# Binding a mixed aromatic and charged face of a DUF5678 protein

This site on the DUF5678 domain-containing protein from Tannerella serpentiformis mixed aromatic rings with arginines and acidic side chains. An antibody Fv had to cover the rings without leaving nearby charges buried and unpaired. Every structure and outcome here was computed, and no affinity was measured.

Target sequence: MRNRNIVEIRVAIRQYKNYWWACLFGKPDIEVTGPTEENVKSQIRDHLYEQQSLGQYPPKAVFEIMYVYRPPRLNH

Starting Fv: VH: EVKLQESGPGLVAPSQSLSITCTVSGFSLTRRGLNWVRQPPGKGLEWLGMIFTQGNIEYNSALKSRLSISKDNSKSQVFLKMNSLQTDDTARYYCARHTPGFLFFFMDYWGQGTSVTVSS VL: DIELTQSPASLAVSLGQRATISCRASKSSSFFGLNMLFWYQQKPGQPPKLLIYLAKNKESGVPDRFWGSGSGTDFTLNIHPVEEEDAATYYCQHEFDEEFTFGAGTKLEIK

A model of the two together, with the target as the first chain:
């Protein structure tokens, strides 16, 4: 019904021992790290909004982000 | 064009430290991380570690206590330091661009490597 | 930690024949049912080059005469027909969640 402005985004995400990693695959790919899960998710959203402001996405696009969790890497 | 070039000391005495610089062009270290891999003469490859775009580092667990990786994004350089060198650290040292896949990581571009000999 | 055992350490194969190179992992690993195993080719004086990713998928520009097979702990790289430019050392590499691990390599010579 309200799907004409929905942009679906897939993001890989992983927990490391003392930080998190996420990567948005696009043009370009954006790989980020941060101290918490929400921090990396916020970085991904900030990037998408920046790209939207630069005309890479429609101004009224609503991003639906699917995070795909890789197994954590908690040792060493 | 993506290029990586290692620069190191060539010859190092045992017990000393190794410092190698990888200079990259054709991509930004704010957009891609970097791996270090070494290869002893006539032997196989050994991954040493990597640095992510925002400075987080993963090390080979067997070597972690002797390794330090850092970078300078503005100079397009990544640095490898290894302490307490011994003769079995003699190898060709490579840097290789870290490239995330959706389900895996890989090293898509490699430098030519720099030869390091540890000898008294 | 995963150990990778490659066999044979070296082999000599005639032009046009098949080369088969084995890689055995000390334990199985997967991510969403994918085998996290990779094959690299290294020609003398050159850095390694990725050939095969996720055990079976050819990297762009890799000739059809190369293919990977296997799953679980047992994997193979096949080359058929072998050509002169295939003289190289071949490495398997595992990406495990903790680190990258390489096999010891298999040297292919053309006899």
């Amino acid at each position: 019904m309200r799907n004409r402005n929905i942009v679906e985004i897939r993001v890989a995400i992983r927990q490391y021992k003392n930080y998190w990693w996420a990567c948005l695959f696009g043009k370009p790919d954006i790989e980020v790290t941060g101290p918490t899960e929400e921090n990396v998710k916020s970085q991904i959203r900030d990037h998408l909004y920046e790209q939207q402001s630069l005309g890479q996405y429609p101004p009224k696009a609503v991003f639906e982000i699917m995070y795909v969790y890789r197994p954590p890497r908690l040792n060493h | 064009e993506v290029k990586l070039q290692e620069s190191g000391p060539g010859l190092v005495a045992p017990s000393q430290s190794l410092s190698i610089t990888c200079t990259v062009s054709g991509f930004s270290l704010t957009r891609r991380g970097l791996n270090w891999v070494r290869q002893p003469p006539g032997k196989g490859l050994e991954w040493l570690g990597m640095i992510f775009t925002q400075g987080n580092i993963e090390y080979n667990s067997a070597l972690k206590s002797r390794l330090s990786i850092s970078k300078d994004n503005s100079k397009s350089q990544v640095f490898l330091k290894m302490n307490s060198l011994q003769t079995d650290d003699t190898a060709r040292y490579y840097c290789a661009r870290h490239t995330p896949g959706f389900l895996f990581f890989f090293m898509d571009y490699w430098g030519q490597g720099t030869s390091v000999t540890v000898s008294s | 930690d995963i150990e990778l055992t490659q066999s044979p350490a070296s082999l000599a194969v005639s032009l046009g024949q098949r080369a088969t190179i084995s890689c055995r992992a000390s334990k199985s690993s997967s991510f969403f049912g994918l085998n996290m195993l990779f094959w690299y080719q290294q020609k003398p004086g050159q850095p390694p080059k990725l050939l095969i990713y996720l055990a079976k998928n050819k990297e762009s520009g890799v000739p059809d005469r190369f293919w990977g097979s296997g799953s679980g702990t047992d994997f193979t790289l096949n080359i058929h027909p072998v050509e002169e430019e295939d003289a190289a050392t071949y490495y398997c590499q595992h990406e495990f969640d903790e680190e990258f691990t390489f096999g010891a390599g298999t040297k292919l010579e053309i006899k």

Numbering runs sequentially along each chain, not by an antibody scheme. Binder residues are marked heavy or light, and all others belong to the target. Each trial began from the current lead, the best design at that point.

## Heavy CDR-H2 and the surrounding loops

Trial 1 combined heavy F52→V and heavy F105→A. Heavy F52 had packed against Y16, Y19, W21, E31 and T33, and heavy F105 against W21 and R70. Per the model, the pair probably impaired recognition severely. No reliable complex emerged. Removing both rings presumably left W21 poorly covered, though the trial could not apportion the loss.

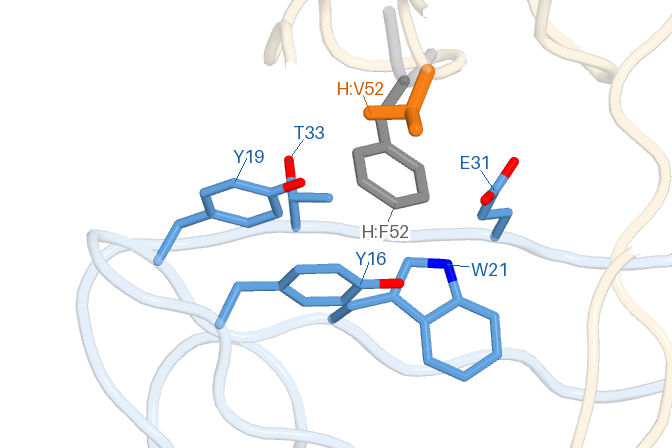
Heavy F52→V beside target Y16, Y19, W21, E31 and T33, with the old side chain gray, the new one orange and target residues blue. Dashes in these pictures mark polar contacts in a single prediction; the text goes by what most predictions agree on, which may be fewer bonds.

Trial 2 enlarged the same two rings, which flanked W21, through heavy F52→Y and heavy F105→W. Predicted binding became much weaker, and the Fv could not be placed with confidence. Keeping both positions aromatic was insufficient, perhaps because the added hydroxyl or the larger indole did not fit.

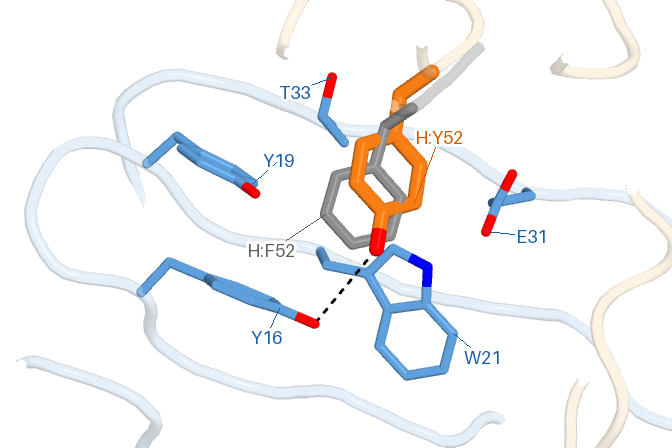
Heavy F52→Y beside target Y16, Y19, W21, E31 and T33.

Trial 3 made heavy E58→D. The glutamate had packed on Y16 and R73, hydrogen-bonded to Y19 and formed a salt bridge with R73. Modelled binding was reduced. Aspartate kept the tyrosine contacts but lost R73, probably because it was one methylene shorter. New contacts from heavy P100 to W21 and light E98 to the K17 backbone did not compensate.

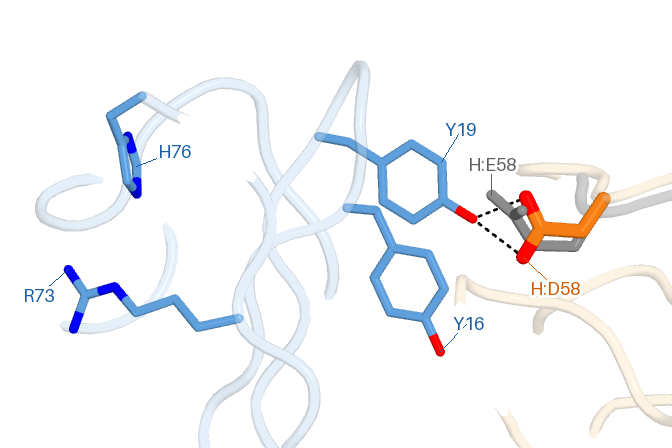
Heavy E58→D with target Y16, Y19, R73 and H76.

Trial 4 paired heavy F52→Y, in the aromatic cluster, with heavy G101→E, where glycine had only grazed F25. Against the current lead, its predicted binding was judged far worse. No dependable pose was found. Tyrosine at heavy 52 was shared with trial 2, making it a suspect, but neither trial isolated it.

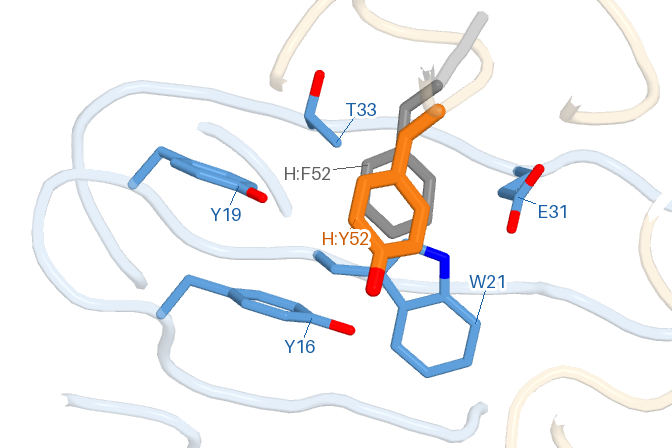
Heavy F52→Y overlaid on the earlier pose, near target Y16, Y19, W21, E31 and T33.

Trial 5 made heavy N56→D, replacing an amide that packed on Y19 and T33 and hydrogen-bonded to T33. The change appeared highly detrimental to predicted binding, leaving no credible pose. Aspartate has nearly the same shape, so the likely cause was its charge or its inability to donate a hydrogen bond.

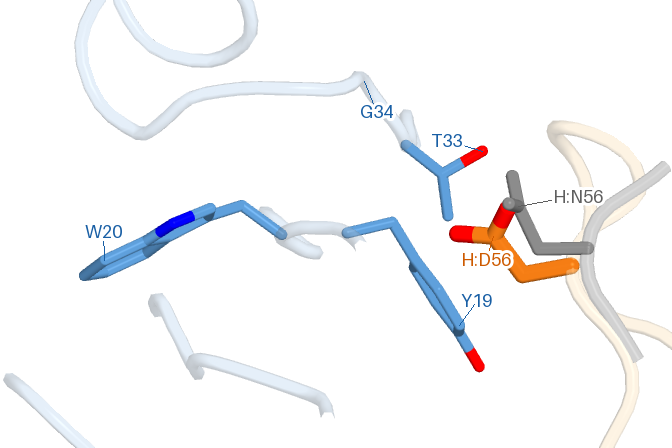
Heavy N56→D overlaid on the earlier pose, near target Y19, W20, T33 and G34.

Trial 6 combined heavy F104→E and light E98→D. The phenylalanine had only brushed R70, while the glutamate had packed on R73. Per the model, recognition probably remained intact. Heavy E104 stayed marginal. Light D98 kept R73, formed a salt bridge with R14, and packed on and hydrogen-bonded to Y16, while light E99 bonded to H76. The cost of stripping water from these polar groups may have offset their new pairings.

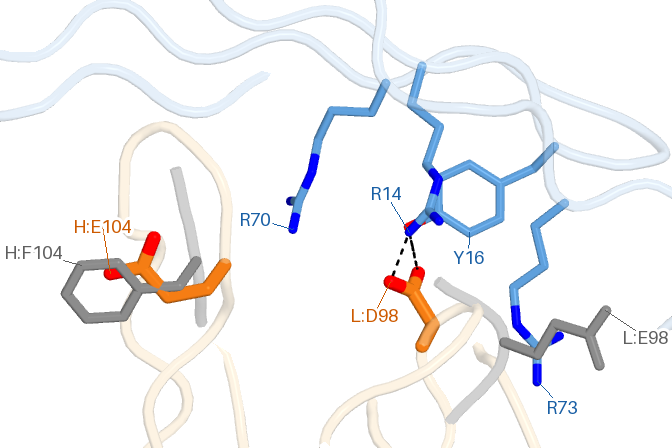
Light E98→D and heavy F104→E near target R14, Y16, R70 and R73, with the old binder overlaid on the new pose.

Trial 7 joined heavy N56→D, at the Y19 and T33 contact, with light D97→Q. Light D97 had packed on R73 and hydrogen-bonded to it through its own backbone. Expected binding became much weaker, with no trustworthy pose. Heavy N56→D had done as much alone, so little could be learned about the glutamine.

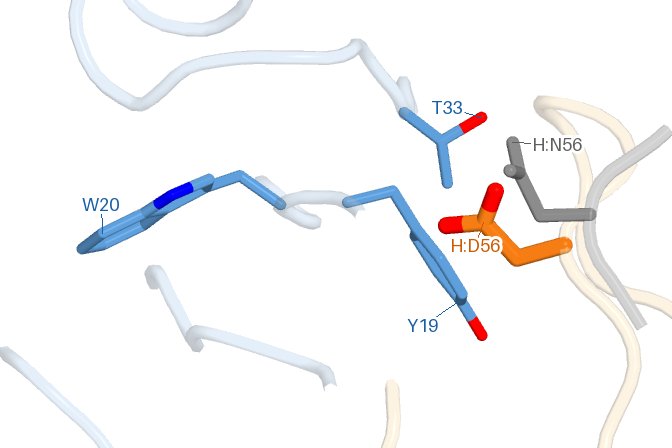
Heavy N56→D overlaid on the earlier pose, near target Y19, W20 and T33.

Trial 8 made heavy N56→H, again at the residue lying against Y19 and T33. Modelled binding was essentially unaltered, and the starting design remained the current lead. Histidine preserved both the packing and the T33 hydrogen bond. Elsewhere, light F96 reached P71 and light D97 lost its bond to R73. Histidine, like asparagine, can be neutral and donate a hydrogen bond, which probably distinguished both from aspartate.

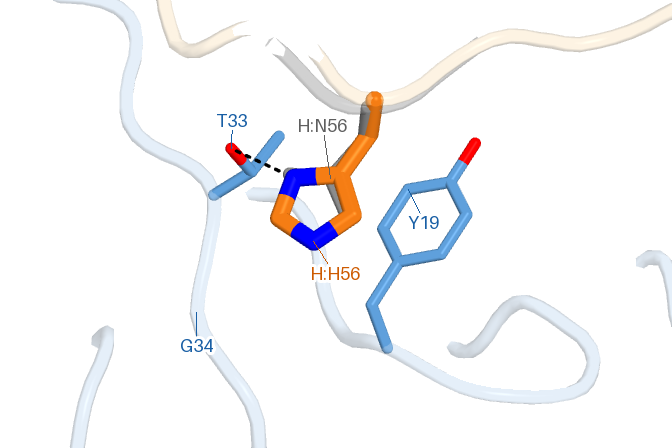
Heavy N56→H with target Y19, T33 and G34.

## The CDR-H1 edge and the central contacts

Trial 9 combined heavy R31→S and light D97→R, whose original residues had contacted P28 and R73, respectively. Its predicted binding was judged about equivalent to the current lead's. The serine made no lasting contact, and the arginine only skimmed P71, P72 and R73. Heavy H98 gained a hydrogen bond to E31, and the heavy G101 and heavy F102 backbones bonded to R70. Heavy Q54 left V32, and light E95 lost its R70 salt bridge. These shifts may have balanced out.

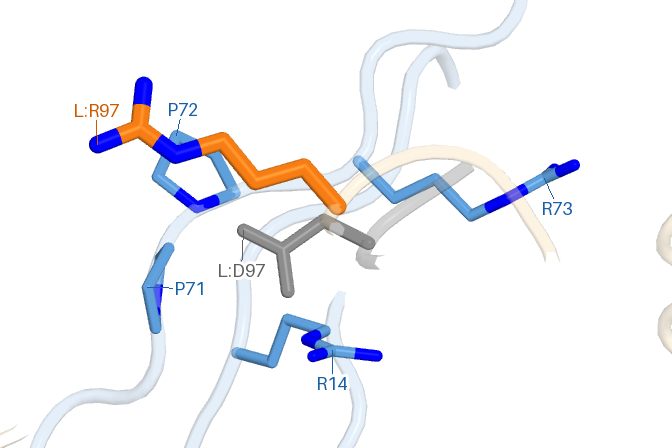
Light D97→R near target R14, P71, P72 and R73.

Trial 10 made heavy F102→G, removing a CDR-H3 ring that packed on R10, V11, A12, F25 and V68. The change appeared beneficial to predicted binding and was carried into the current lead. Glycine only grazed A12, W21 and F25, while heavy L103 now packed on V68. Packing was also lost from heavy R31 to P28, heavy Q54 to V32 and heavy P100 to F25. The contacts alone did not explain the gain; glycine may have let the loop settle with less strain.

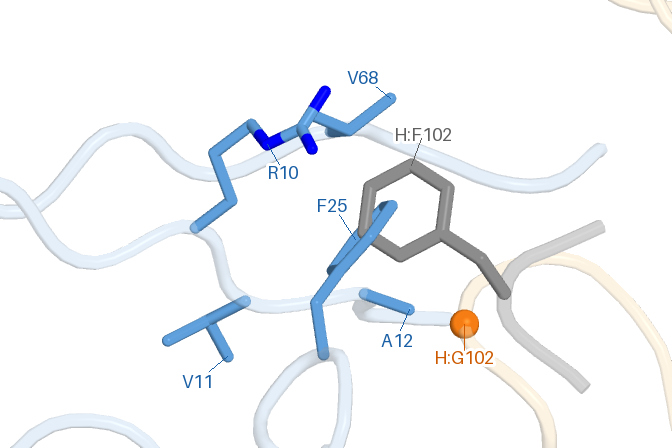
Heavy F102→G near target R10, V11, A12, F25 and V68.

Trial 11 made heavy F52→V alone, at the ring contacting Y16, Y19, W21, E31 and T33. Per the model, this probably impaired recognition severely. No reliable pose remained. A short, branched side chain presumably could not fill the space among the target's rings, and this change could have sufficed to explain trial 1.

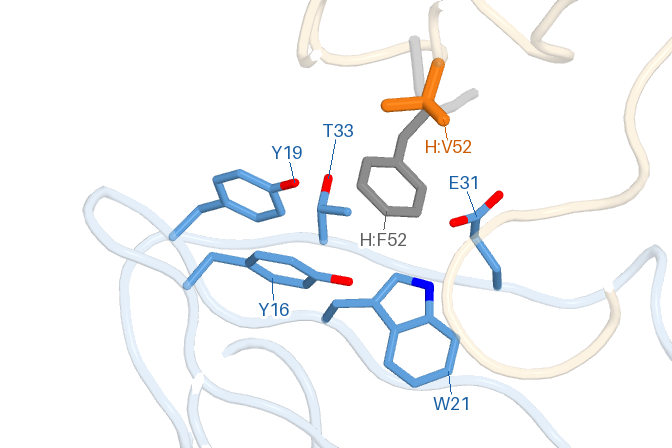
Heavy F52→V beside target Y16, Y19, W21, E31 and T33.

Trial 12 combined heavy R32→N and light F31→V. The arginine had packed on P28 and formed a salt bridge with D29, and the phenylalanine had rested on R70 and P71. Predicted binding became much weaker. Asparagine held no steady contact, valine only brushed V68, and heavy P100 left C23, although light F32 reached R10. Losing the D29 charge pair was a plausible cause, but it was not tested separately.

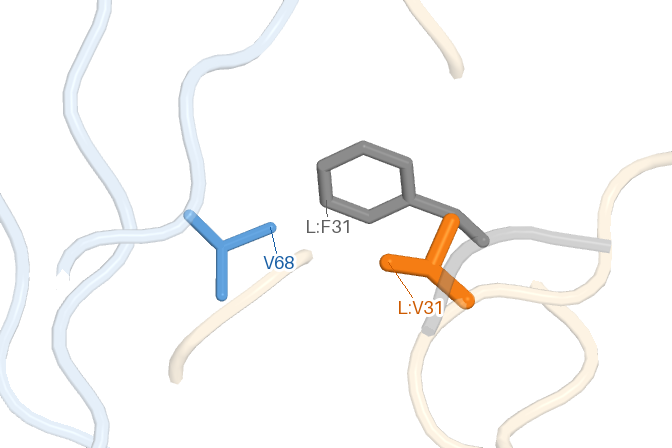
Light F31→V near target V68, with the old binder overlaid on the new pose.

Trial 13 made heavy F105→R, replacing the ring against W21 and R70. Modelled binding was sharply reduced. The arginine hydrogen-bonded to Y16 but sat close to R14 and R70, and heavy P100 exchanged C23 for D29. Like-charge repulsion and lost aromatic packing probably outweighed both that bond and a salt bridge gained between light E95 and R14.

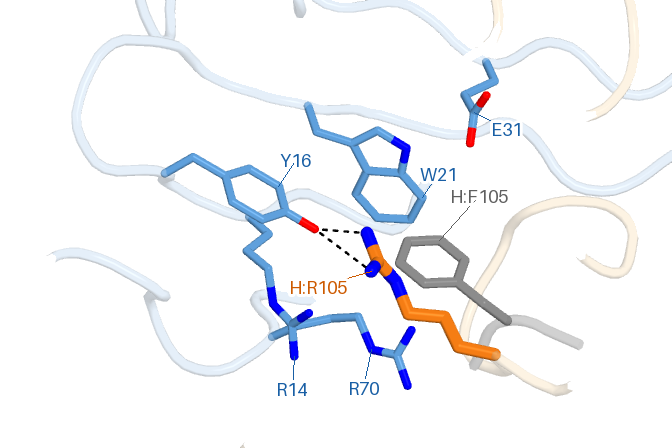
Heavy F105→R among target R14, Y16, W21, E31 and R70.

## The light-chain loops and the tip of CDR-H3

Trial 14 made light D97→W. In the current lead, the aspartate's backbone had hydrogen-bonded to R14 and R73. The variant's predicted binding was judged better, and it became the current lead. Tryptophan kept the backbone bond to R14 and packed on P71, while light F31 left R70. Aromatic faces pack well against proline, which may explain why tryptophan offered more than aspartate.

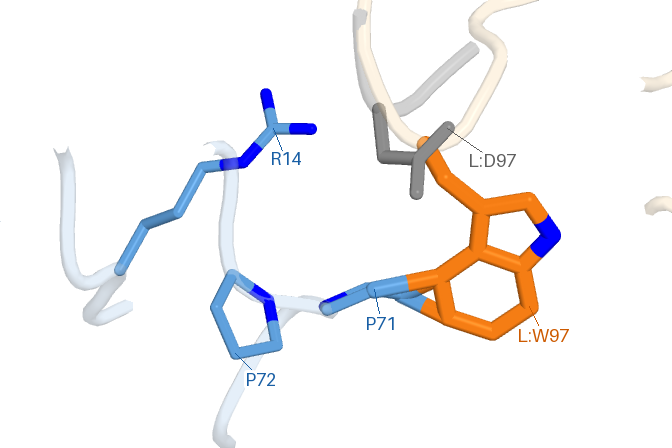
Light D97→W with target R14, P71 and P72.

Trial 15 combined heavy G101→E and heavy L103→R. The glycine had lightly touched F25 and G26, and the leucine had packed on F25 and V68. The pair appeared highly detrimental to predicted binding, and no confident placement was obtained. Putting a charge on that hydrophobic patch in place of leucine could have been costly, though the two effects were not separated.

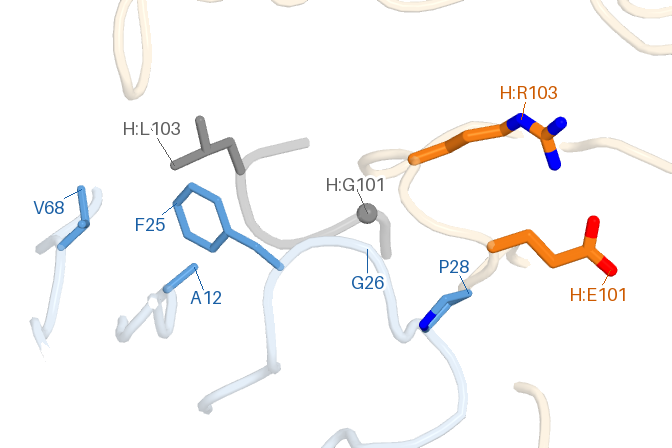
Heavy L103→R and heavy G101→E overlaid on the earlier pose, near target A12, F25, G26, P28 and V68.

Trial 16 paired heavy G101→E with light F31→D. The glycine had grazed F25 and G26, and the phenylalanine now lay on V68 and Y69. Per the model, the pair probably enhanced recognition, and both changes were kept. Neither acid made steady contact. Instead, heavy T53 bonded to the E31 backbone, heavy Q54 packed on V32 and heavy P100 on W21. Heavy Q54 lost a bond to T33, and heavy E58 and heavy Y59 lost their links to R73. The benefit may have come from reseating the Fv, and neither change could be credited alone. Tolerance of heavy E101 here pointed toward its partner changes in trials 4 and 15.

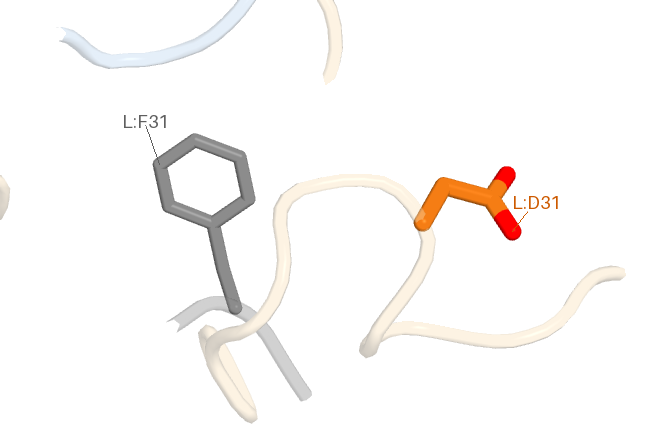
Light F31→D, with the old binder overlaid on the new pose and no target residue near enough to draw.

## The complete interface

The best design came from trial 16 and carried heavy G101→E, heavy F102→G, light F31→D and light D97→W. Its modelled interface was confident, and its predicted binding was far better than the start's.

Final Fv: VH: EVKLQESGPGLVAPSQSLSITCTVSGFSLTRRGLNWVRQPPGKGLEWLGMIFTQGNIEYNSALKSRLSISKDNSKSQVFLKMNSLQTDDTARYYCARHTPEGLFFFMDYWGQGTSVTVSS VL: DIELTQSPASLAVSLGQRATISCRASKSSSDFGLNMLFWYQQKPGQPPKLLIYLAKNKESGVPDRFWGSGSGTDFTLNIHPVEEEDAATYYCQHEFWEEFTFGAGTKLEIK

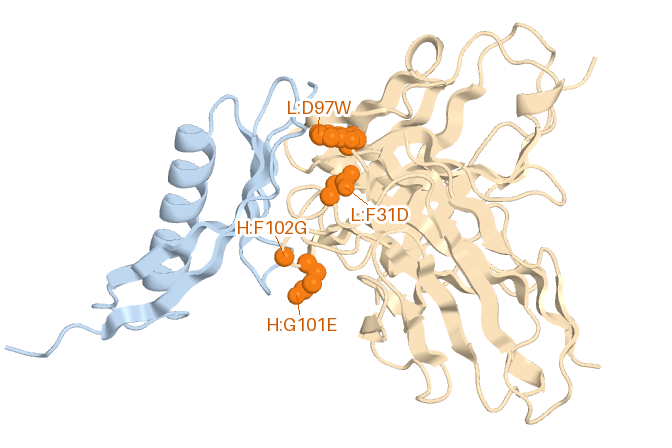
The final complex, with the target pale blue, the binder pale orange and the changed side chains as orange spheres.

The predictions favored phenylalanines at heavy 52 and heavy 105, both packing on W21. Beside them, they favored a neutral hydrogen-bond donor at heavy 56 for T33, and glutamate over aspartate at heavy 58, although its R73 salt bridge was absent from the final model. Heavy T53 and heavy Q54 held the E31 to T33 strand, and light E95 paired with R14 and R70; these positions were never varied. Heavy R32 against D29 and a hydrophobic heavy L103 against V68 looked worth keeping, on evidence from paired changes only.

The models also preferred glycine to phenylalanine at heavy 102, and tryptophan at light 97, which finally lay along P72, R73 and H76. They accepted acids at heavy 101 and light 31, away from direct contact. They argued against shrinking heavy 52, enlarging both central rings together, putting aspartate at heavy 56, or placing a positive charge at heavy 105 beside R14 and R70.